# Mutational analysis of a minibinder against a Clostridium baratii helix-turn-helix protein

The surface covered by the binder consisted mainly of one helical face, where hydrophobic and polar side chains lay together, flanked by loops bearing charged residues. It belonged to a sigma factor-like helix-turn-helix DNA-binding protein from Clostridium baratii.

Target sequence: MDKDLLKKTEELLKNYNILLAEIKYLDDESELKEKKNLKLKLDIAIDSLEKNDRKVMKLRYLSDKKSTWKEISKEVNLSESCCRQTVKNRALKHICNIIYEKSFKFTS

Starting 90-residue minibinder: NTEEEIKEIAKILKILASNFGSDDAVADARDAIEDDDDDAIDLLKKAIKELEKMVKGAPKPIRKKVNKILKRIYKKLRKLKKKLKKKKKQ

Folding the sequences together gives this model.
Amino acid sequence: MDKDLLKKTEELLKNYNILLAEIKYLDDESELKEKKNLKLKLDIAIDSLEKNDRKVMKLRYLSDKKSTWKEISKEVNLSESCCRQTVKNRALKHICNIIYEKSFKFTS
Amino acid sequence: NTEEEIKEIAKILKILASNFGSDDAVADARDAIEDDDDDAIDLLKKAIKELEKMVKGAPKPIRKKVNKILKRIYKKLRKLKKKLKKKKKQ
Repeated sequence: MDKDLLKKTEELLKNYNILLAEIKYLDDESELKEKKNLKLKLDIAIDSLEKNDRKVMKLRYLSDKKSTWKEISKEVNLSESCCRQTVKNRALKHICNIIYEKSFKFTS
Repeated sequence: NTEEEIKEIAKILKILASNFGSDDAVADARDAIEDDDDDAIDLLKKAIKELEKMVKGAPKPIRKKVNKILKRIYKKLRKLKKKLKKKKKQ
């Protein structure tokens, strides 16, 4: 579960700019509603990250020019390894839990 | 307004091109927009054709999404070109 969902979560972030373009230019109402909902969940998840985690993920995945891990490490004053591994994995897990809504076994 | 729509399309195409490795595909179109050149829309159409080639290496789900967006933008560019022809001479 976690590895496959974490990989899907990272792919959503890598393609965030494609999602933005879909919302702007697609005209199918049901497809558009689905993509707007996905964008809303992604935005909420990203905004709920701790400050440094959020900055790392925005620089790596969401900006027009996606930053290298070296550039990110300088910007947030953390080691490159910490950003690429510790921060990234923690942030992806956080985002994944929100995107795929971990619910209790008894759901309403 | 037509000029703002053309600039927005160029921005979106640059972002998409950067996602697949290079934003050079839109450079000529962006220069034409800066110079208020009548060729800007045709250069954006050419940029779309370049993007279609660039996305052939992408996974099939991503390629389908991008091609659908590009088709929609291409239709909008055709409409904008018709508006500019009317506005310019008539």

Binder helices 1 and 4 lay over target Ile18, Ala21 and Tyr25, with helix 1 also reaching the target loop from Asp64 to Lys66. All structures and effects on binding were computed rather than measured, reflecting a prediction model's assessment of the interface. Each variant introduced binder mutations into the baseline, the best design at that point.

1. The first variant was I15P+I62R+K65I+I73T. On the target, Ile15 had touched Asn17 and Asp64, while Ile62, Lys65 and Ile73 had met Asn15, Glu22 and Tyr25, respectively. Predicted binding was reduced. No reliable binding arrangement emerged; proline may have disturbed helix 1, although its effect was not isolated.

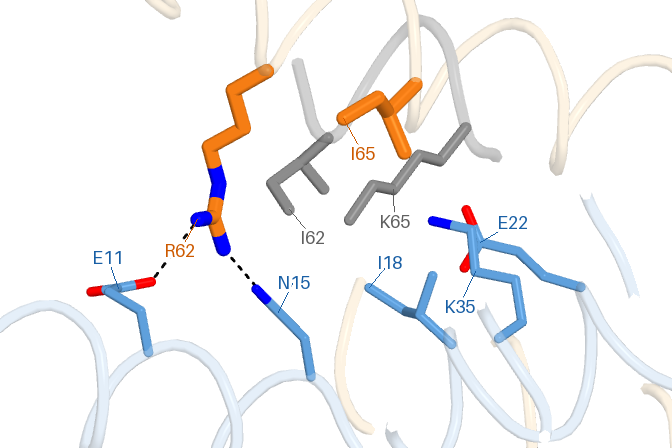
Binder mutations K65I and I62R near target Asn15, Glu22 and Lys35, with old side chains gray, new ones orange and target residues blue. In every panel, a dashed line is a polar contact in that particular model; the text follows the consensus of the predictions, so the two can differ.

2. In I9A+I62T+R72Q+I73S, Ile9 had grazed target Tyr25, Ile73 had packed against it, and Ile62 had met target Asn15. Arg72 had hydrogen-bonded to the Tyr25 backbone and paired with target Asp27. This variant ranked lower. Its placement was uncertain, possibly because three neighbours of the tyrosine were shortened together.

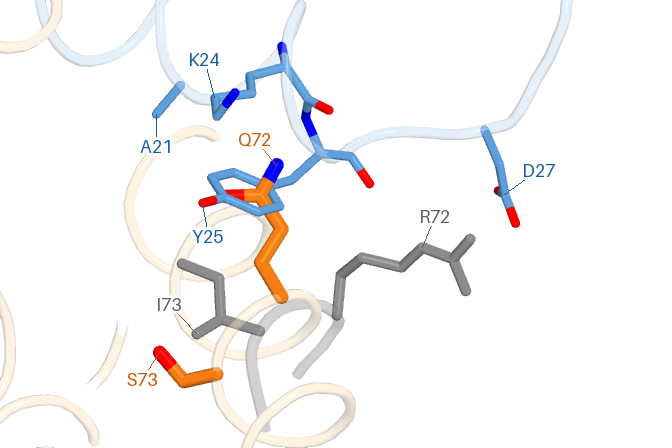
R72Q and I73S near target Tyr25 and Asp27, with the variant superimposed on the earlier pose.

3. S18Y+I62L+V66Y+I73V altered Ser18, at the edge of target Asp64, and three helix 4 residues that had rested on target Asn15, Ile18 and Tyr25, respectively. The combination was predicted to be harmful. The binder could not be placed reliably, perhaps because tyrosine crowded the space that Val66 had occupied.

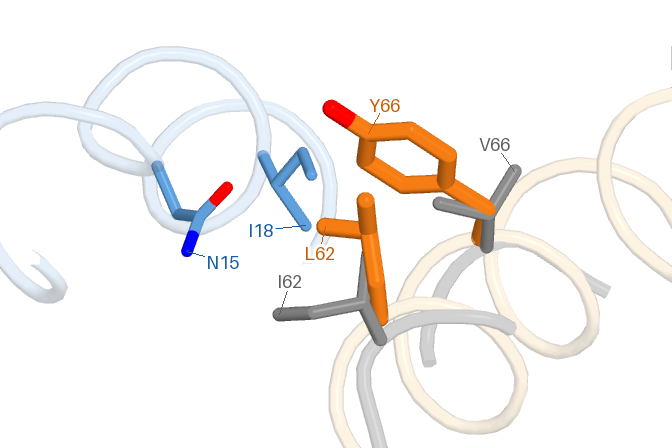
V66Y and I62L near target Asn15 and Ile18, overlaid on the earlier design's pose.

4. I12V removed one methylene group from a helix 1 residue lying against target Lys24 and Tyr25. Predicted binding was greatly improved, and the variant became the baseline. Val12 kept both contacts, and binder Ile9 now also packed against Tyr25. The smaller side chain probably let the helix settle more closely around the ring.

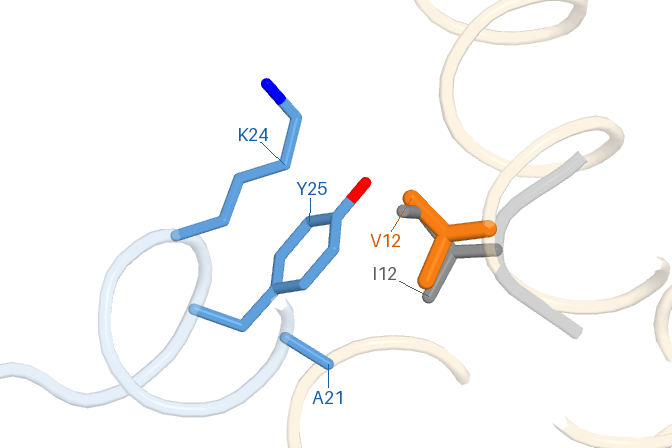
I12V beside target Ala21, Lys24 and Tyr25.

5. S18N put an amide where serine had only brushed target Asp64 and Lys65. Predicted binding was essentially unchanged, so the baseline was kept. Asn18 leaned against target Lys65, but binder Glu8 lost its packing with target Lys24, and the two effects may have cancelled.

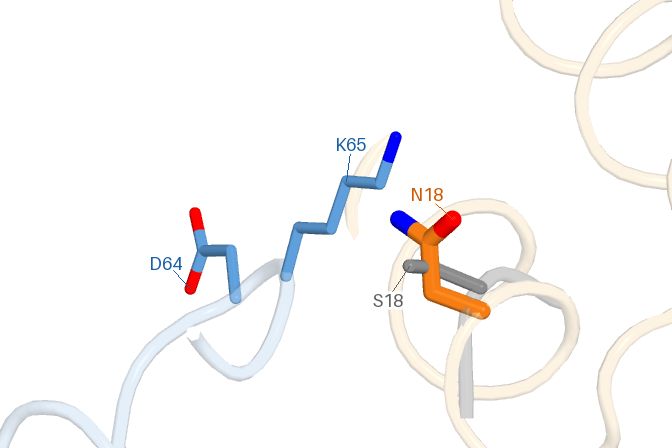
S18N beside target Asp64 and Lys65.

6. Next came I15V+F20Y+I73V+K76Q. Ile15 had contacted target Asn17 and Asp64, Phe20 had covered target Ile18, and both Ile73 and Lys76 had lain against target Tyr25. A large predicted loss followed. With no dependable pose, poorer packing around Ile18 and Tyr25 was only a tentative explanation.

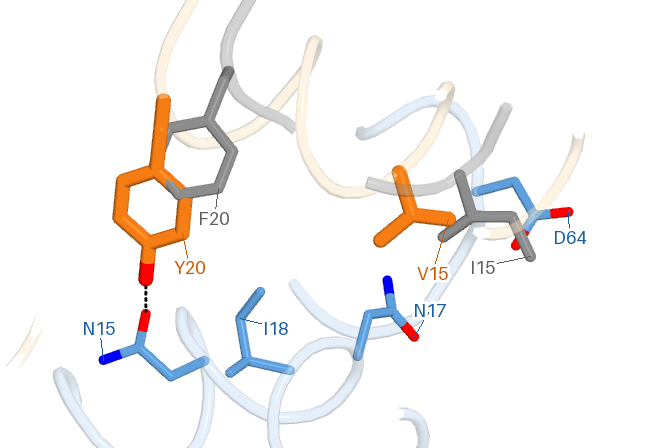
I15V and F20Y near target Asn17, Ile18 and Asp64.

7. E8G+L16F+S18D+I62K replaced Glu8, salt-bridged to target Lys24, and Leu16, seated on target Ile18 and Ala21. Ser18 and Ile62 had made only glancing contacts. The variant ranked far lower. Phe16 kept the leucine's partners and Lys62 reached Ile18, but Asp18 stayed peripheral and the salt bridge vanished. Binder Val12 also left Lys24, and Phe20 left Ile18, suggesting that a flexible glycine or a bulky phenylalanine had shifted helix 1.

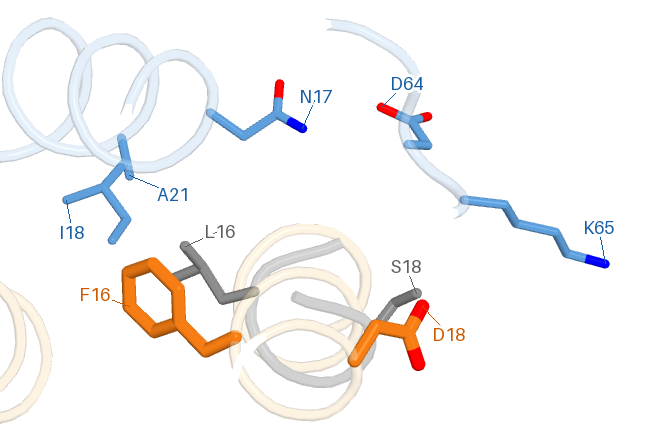
L16F and S18D near target Ile18, Ala21 and Asp64.

8. E8T+I15Q+I69R+I73V involved Ile69, which had packed against target Ala21 and Glu22, and the binder's partners for target Lys24 (Glu8), Asn17 and Asp64 (Ile15), and Tyr25 (Ile73). It was predicted to bind much more weakly. No convincing complex was obtained. Burying arginine's charge against an alanine was one plausible cost among several.

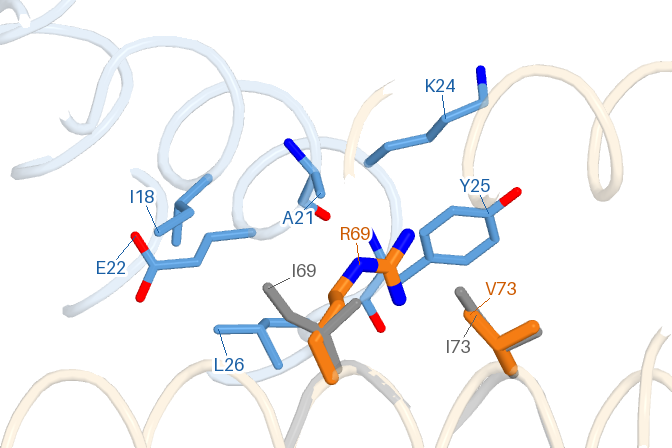
I69R and I73V near target Ala21, Glu22 and Tyr25, with the variant placed in the earlier pose.

9. In I9W+I15K+L16M+R72K, the three helix 1 residues had together covered target Asn17, Ile18, Ala21, Tyr25 and Asp64, while Arg72 had engaged target Asp27 and the Tyr25 backbone. Predicted binding was sharply reduced. New contacts could not be assigned with confidence, but larger or longer side chains may have spoiled the fit of helix 1.

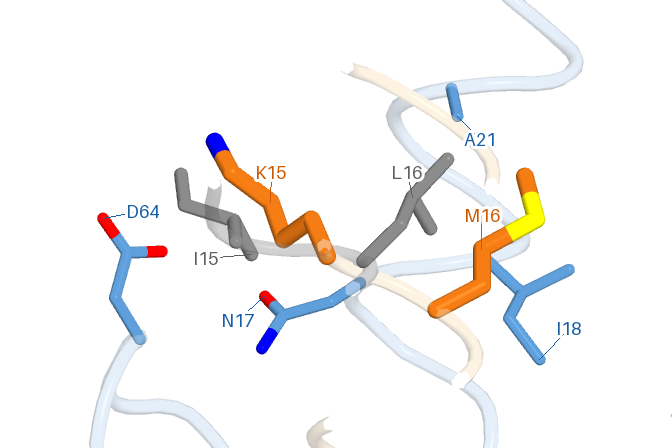
L16M and I15K near target Asn17, Ile18, Ala21 and Asp64.

10. K11Q+K65R+K68R+R72H exchanged four basic residues. Lys11 had lacked a steady partner, binder Lys65 had rested on target Ile18 and Glu22, Lys68 had met target Leu26 and Glu31, and Arg72 had held target Asp27 and the Tyr25 backbone. The result was a predicted gain, and all four were carried forward. Arg65 added a salt bridge to Glu22, Arg68 preserved the one to Glu31, and His72 traded polar bonds for packing against Tyr25 and Leu26. Gln11 remained free. Either the added ion pair or the ring packing could have contributed.

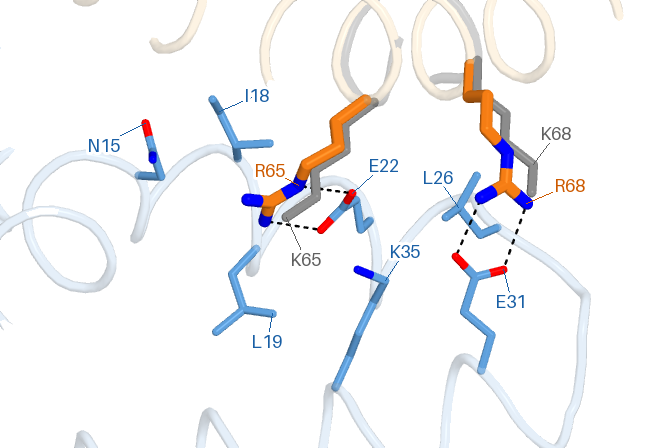
K65R and K68R near target Ile18, Glu22, Leu26 and Glu31.

11. I15R+I62H+R68L+H72R changed Ile15, against target Asn17 and Asp64, and Ile62, at the margin of target Asn15. Arg68 had paired with target Glu31, and His72 had covered target Tyr25 and Leu26. The set was predicted to be very harmful. Yet Arg15 bridged to Asp64, His62 hydrogen-bonded to Asn15, and Arg72 paired with target Asp28 and Glu29. These bonds apparently could not offset losses that included the Glu31 bridge and the packing of binder Ile9 against Tyr25.

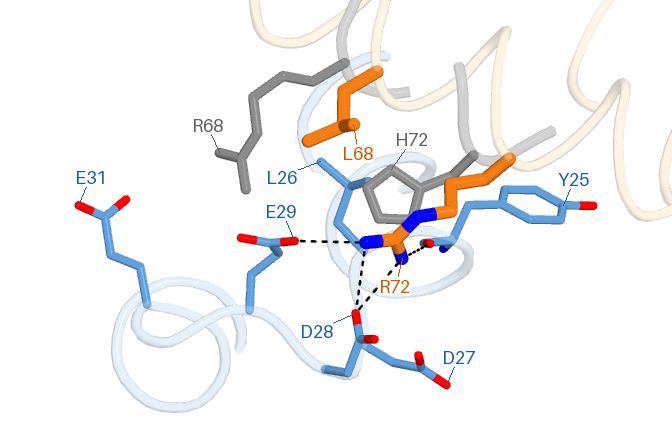
H72R and R68L near target Tyr25, Leu26, Asp28, Glu29 and Glu31.

12. E8D+I15V+S18Y+N19Q was confined to helix 1. Glu8 had paired with target Lys24, Ile15 had touched target Asn17 and Asp64, and Ser18 had skimmed the target loop. Asn19 had hydrogen-bonded to target Asn17, Lys66 and the Asp64 backbone. The variant ranked higher and became the baseline. Asp8 and Val15 kept their predecessors' partners, and Tyr18 lay against target Lys65. The longer Gln19 bonded to target Asn15 and the Lys14 backbone while touching target Ile18. Broader coverage probably helped, though no single mutation could be credited.

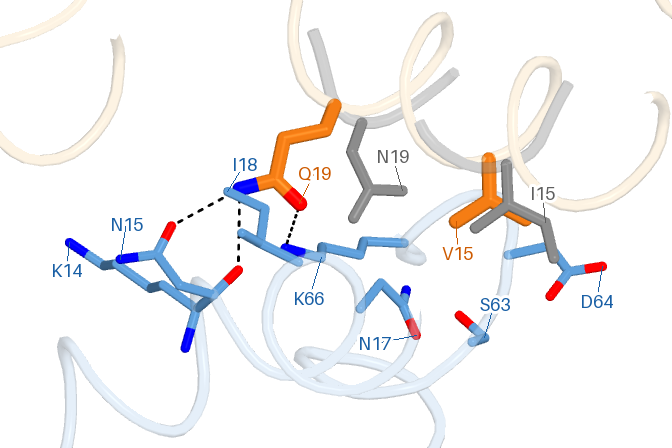
N19Q and I15V near target Lys14, Asn15, Asn17, Ile18 and Asp64.

13. I9A+V12T+D38E+K87G altered two residues packed against target Tyr25, Ile9 and Val12, and two without lasting target contacts. The mutations were predicted to be harmless but were not retained. The Ala9 backbone hydrogen-bonded to Tyr25, and Thr12 touched both that ring and target Ala21, perhaps compensating for the missing isoleucine.

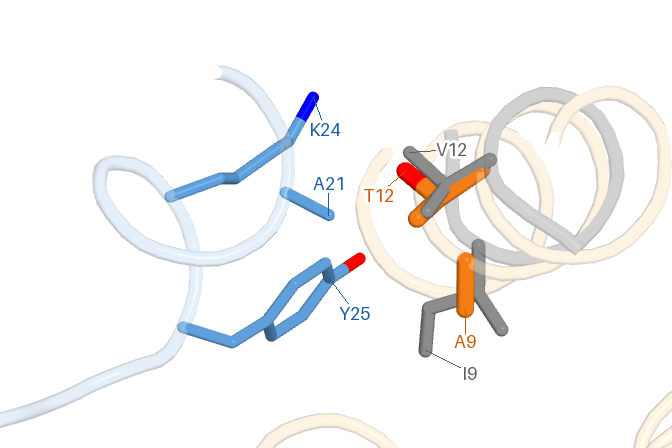
V12T and I9A beside target Ala21, Lys24 and Tyr25.

14. In Q11E+Y18H+I62F+R68W, Gln11 had by now formed a hydrogen bond to target Asp64, Tyr18 had met target Lys65, and Ile62 had been peripheral. Arg68 had engaged target Leu26 and Glu31. Predicted binding was greatly reduced. The pose was unresolved, but Glu11 may have repelled Asp64, and tryptophan could not supply arginine's positive charge.

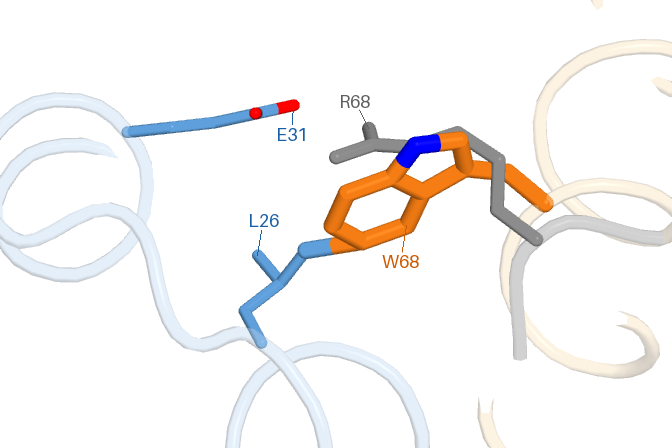
R68W beside target Leu26 and Glu31.

15. D36L+D38E+G57K+I62T changed three residues with no consistent target partner, along with Ile62, which had grazed target Asn15 and Ile18. It ranked about level with the baseline, which stood. Thr62 remained marginal, and binder Gln11 lost its bond to target Asp64, suggesting that neither contact contributed much.

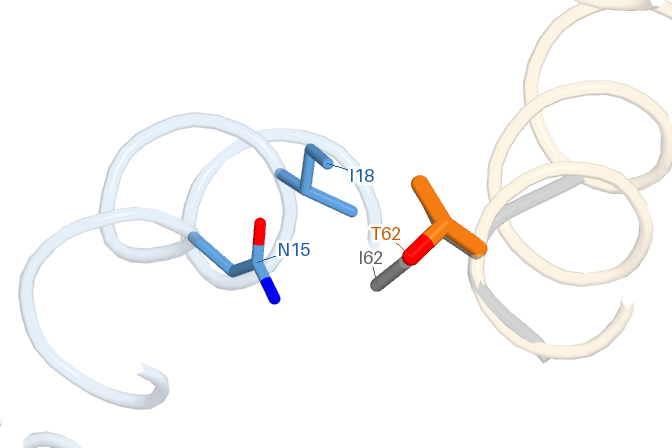
I62T beside target Asn15 and Ile18.

16. L16M+I62V+V66N+R68L centred on target Ile18, which Leu16 and Val66 had packed against and Ile62 had brushed; Arg68 had paired with target Glu31. The predicted loss was large. Met16 still reached Ile18, but Asn66 scarcely did, and binder Val62 and Phe20 lost their contacts. Leu68 touched target Leu26 without a salt bridge. Both the thinner hydrophobic cover and the missing charge were likely costs.

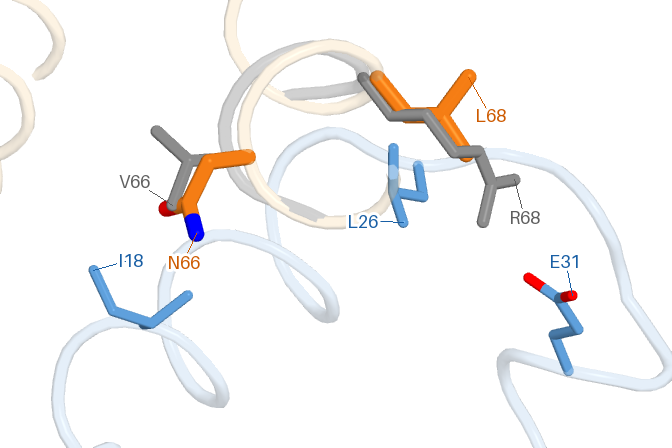
R68L and V66N near target Ile18, Leu26 and Glu31.

17. I69V shortened the helix 4 residue lying over target Ala21 and Glu22. Predicted binding was about unchanged, and isoleucine was kept. Val69 preserved both contacts and added target Leu26, so either branched hydrophobic residue seemed adequate.

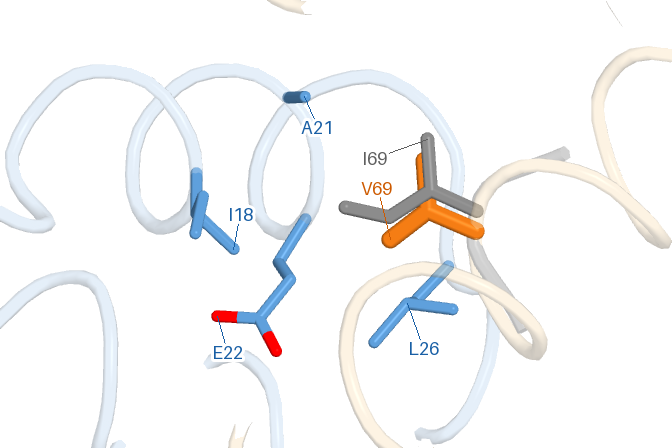
I69V beside target Ala21, Glu22 and Leu26.

18. Q11M+V12T+F20K+I69L replaced residues that had contacted, in order, target Asp64, Tyr25, Ile18, and the pair Ala21 and Glu22. The variant was predicted to bind more weakly. Thr12 and Leu69 maintained their packing, but Met11 had no stable partner and Lys20 hardly reached Ile18. Packing was also lost between binder Asp8 and target Lys24, and between binder His72 and Tyr25. Exchanging an aromatic ring for a charge beside Ile18 was a plausible cause.

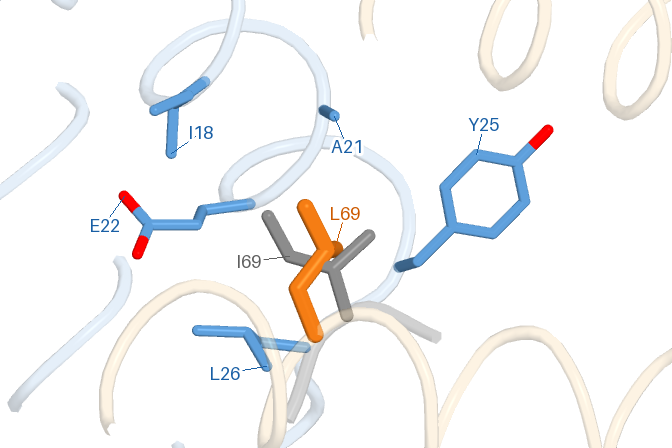
I69L among target Ile18, Ala21, Glu22 and Tyr25.

19. V12D introduced an acid where valine had rested on target Tyr25. It was predicted to be neutral and was not adopted. Asp12 formed a salt bridge with target Lys24 and a hydrogen bond with Tyr25. These may have been offset by lost packing of binder Asp8 against Lys24 and of binder Leu16 against target Ile18.

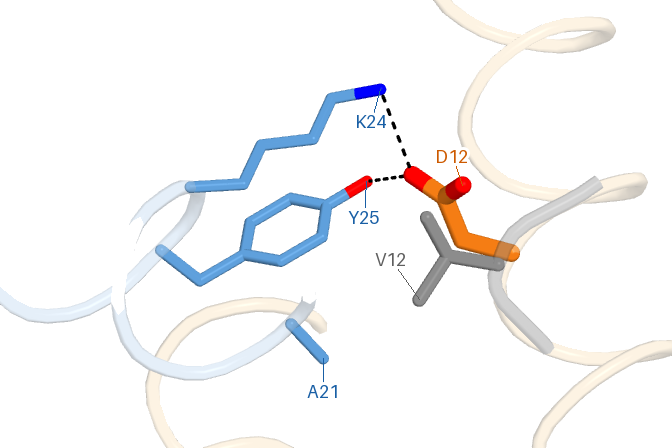
V12D beside target Ala21, Lys24 and Tyr25.

The best design overall was variant 12, which carried E8D+K11Q+I12V+I15V+S18Y+N19Q+K65R+K68R+R72H. It ranked far higher than the starting design, and its interface was predicted with confidence.

Final sequence: NTEEEIKDIAQVLKVLAYQFGSDDAVADARDAIEDDDDDAIDLLKKAIKELEKMVKGAPKPIRKRVNRILKHIYKKLRKLKKKLKKKKKQ

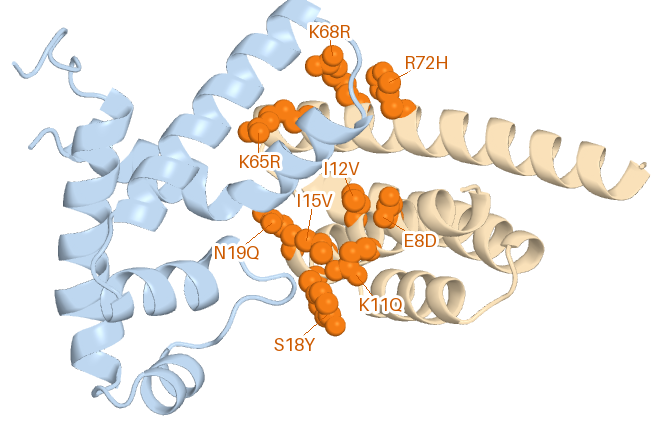
The final complex, with the target pale blue, the binder pale orange and side chains that differ from the start as orange spheres.

The predictions favored close hydrophobic packing along the target helix. Binder Leu16, Phe20 and Val66 covered target Ile18, isoleucine or valine at binder position 69 covered target Ala21, and binder Ile9, Val12 and Ile73 surrounded target Tyr25 together with His72 and Lys76. The clearest preference was for a compact side chain at position 12. Valine in place of isoleucine alone gave a large predicted gain, and the tolerance of aspartate, and of threonine in one combination, suggested that size mattered more there than hydrophobicity.

Around this core, the favored design placed an acid at position 8 against target Lys24 and arginines at 65 and 68 against target Glu22 and Glu31. Binder Val15 and Tyr18 met the target loop, and Gln19 hydrogen-bonded to the target helix, although these residues all entered in groups.

The predictions disfavored combinations that removed the positive charge at binder position 68, replaced Leu16, Phe20, Val66 or Ile73, or put proline or a long polar residue at 15, though none of these changes was tested alone. Additional salt bridges brought no predicted gain in the variants that gave up hydrophobic packing on target Ile18 or Tyr25.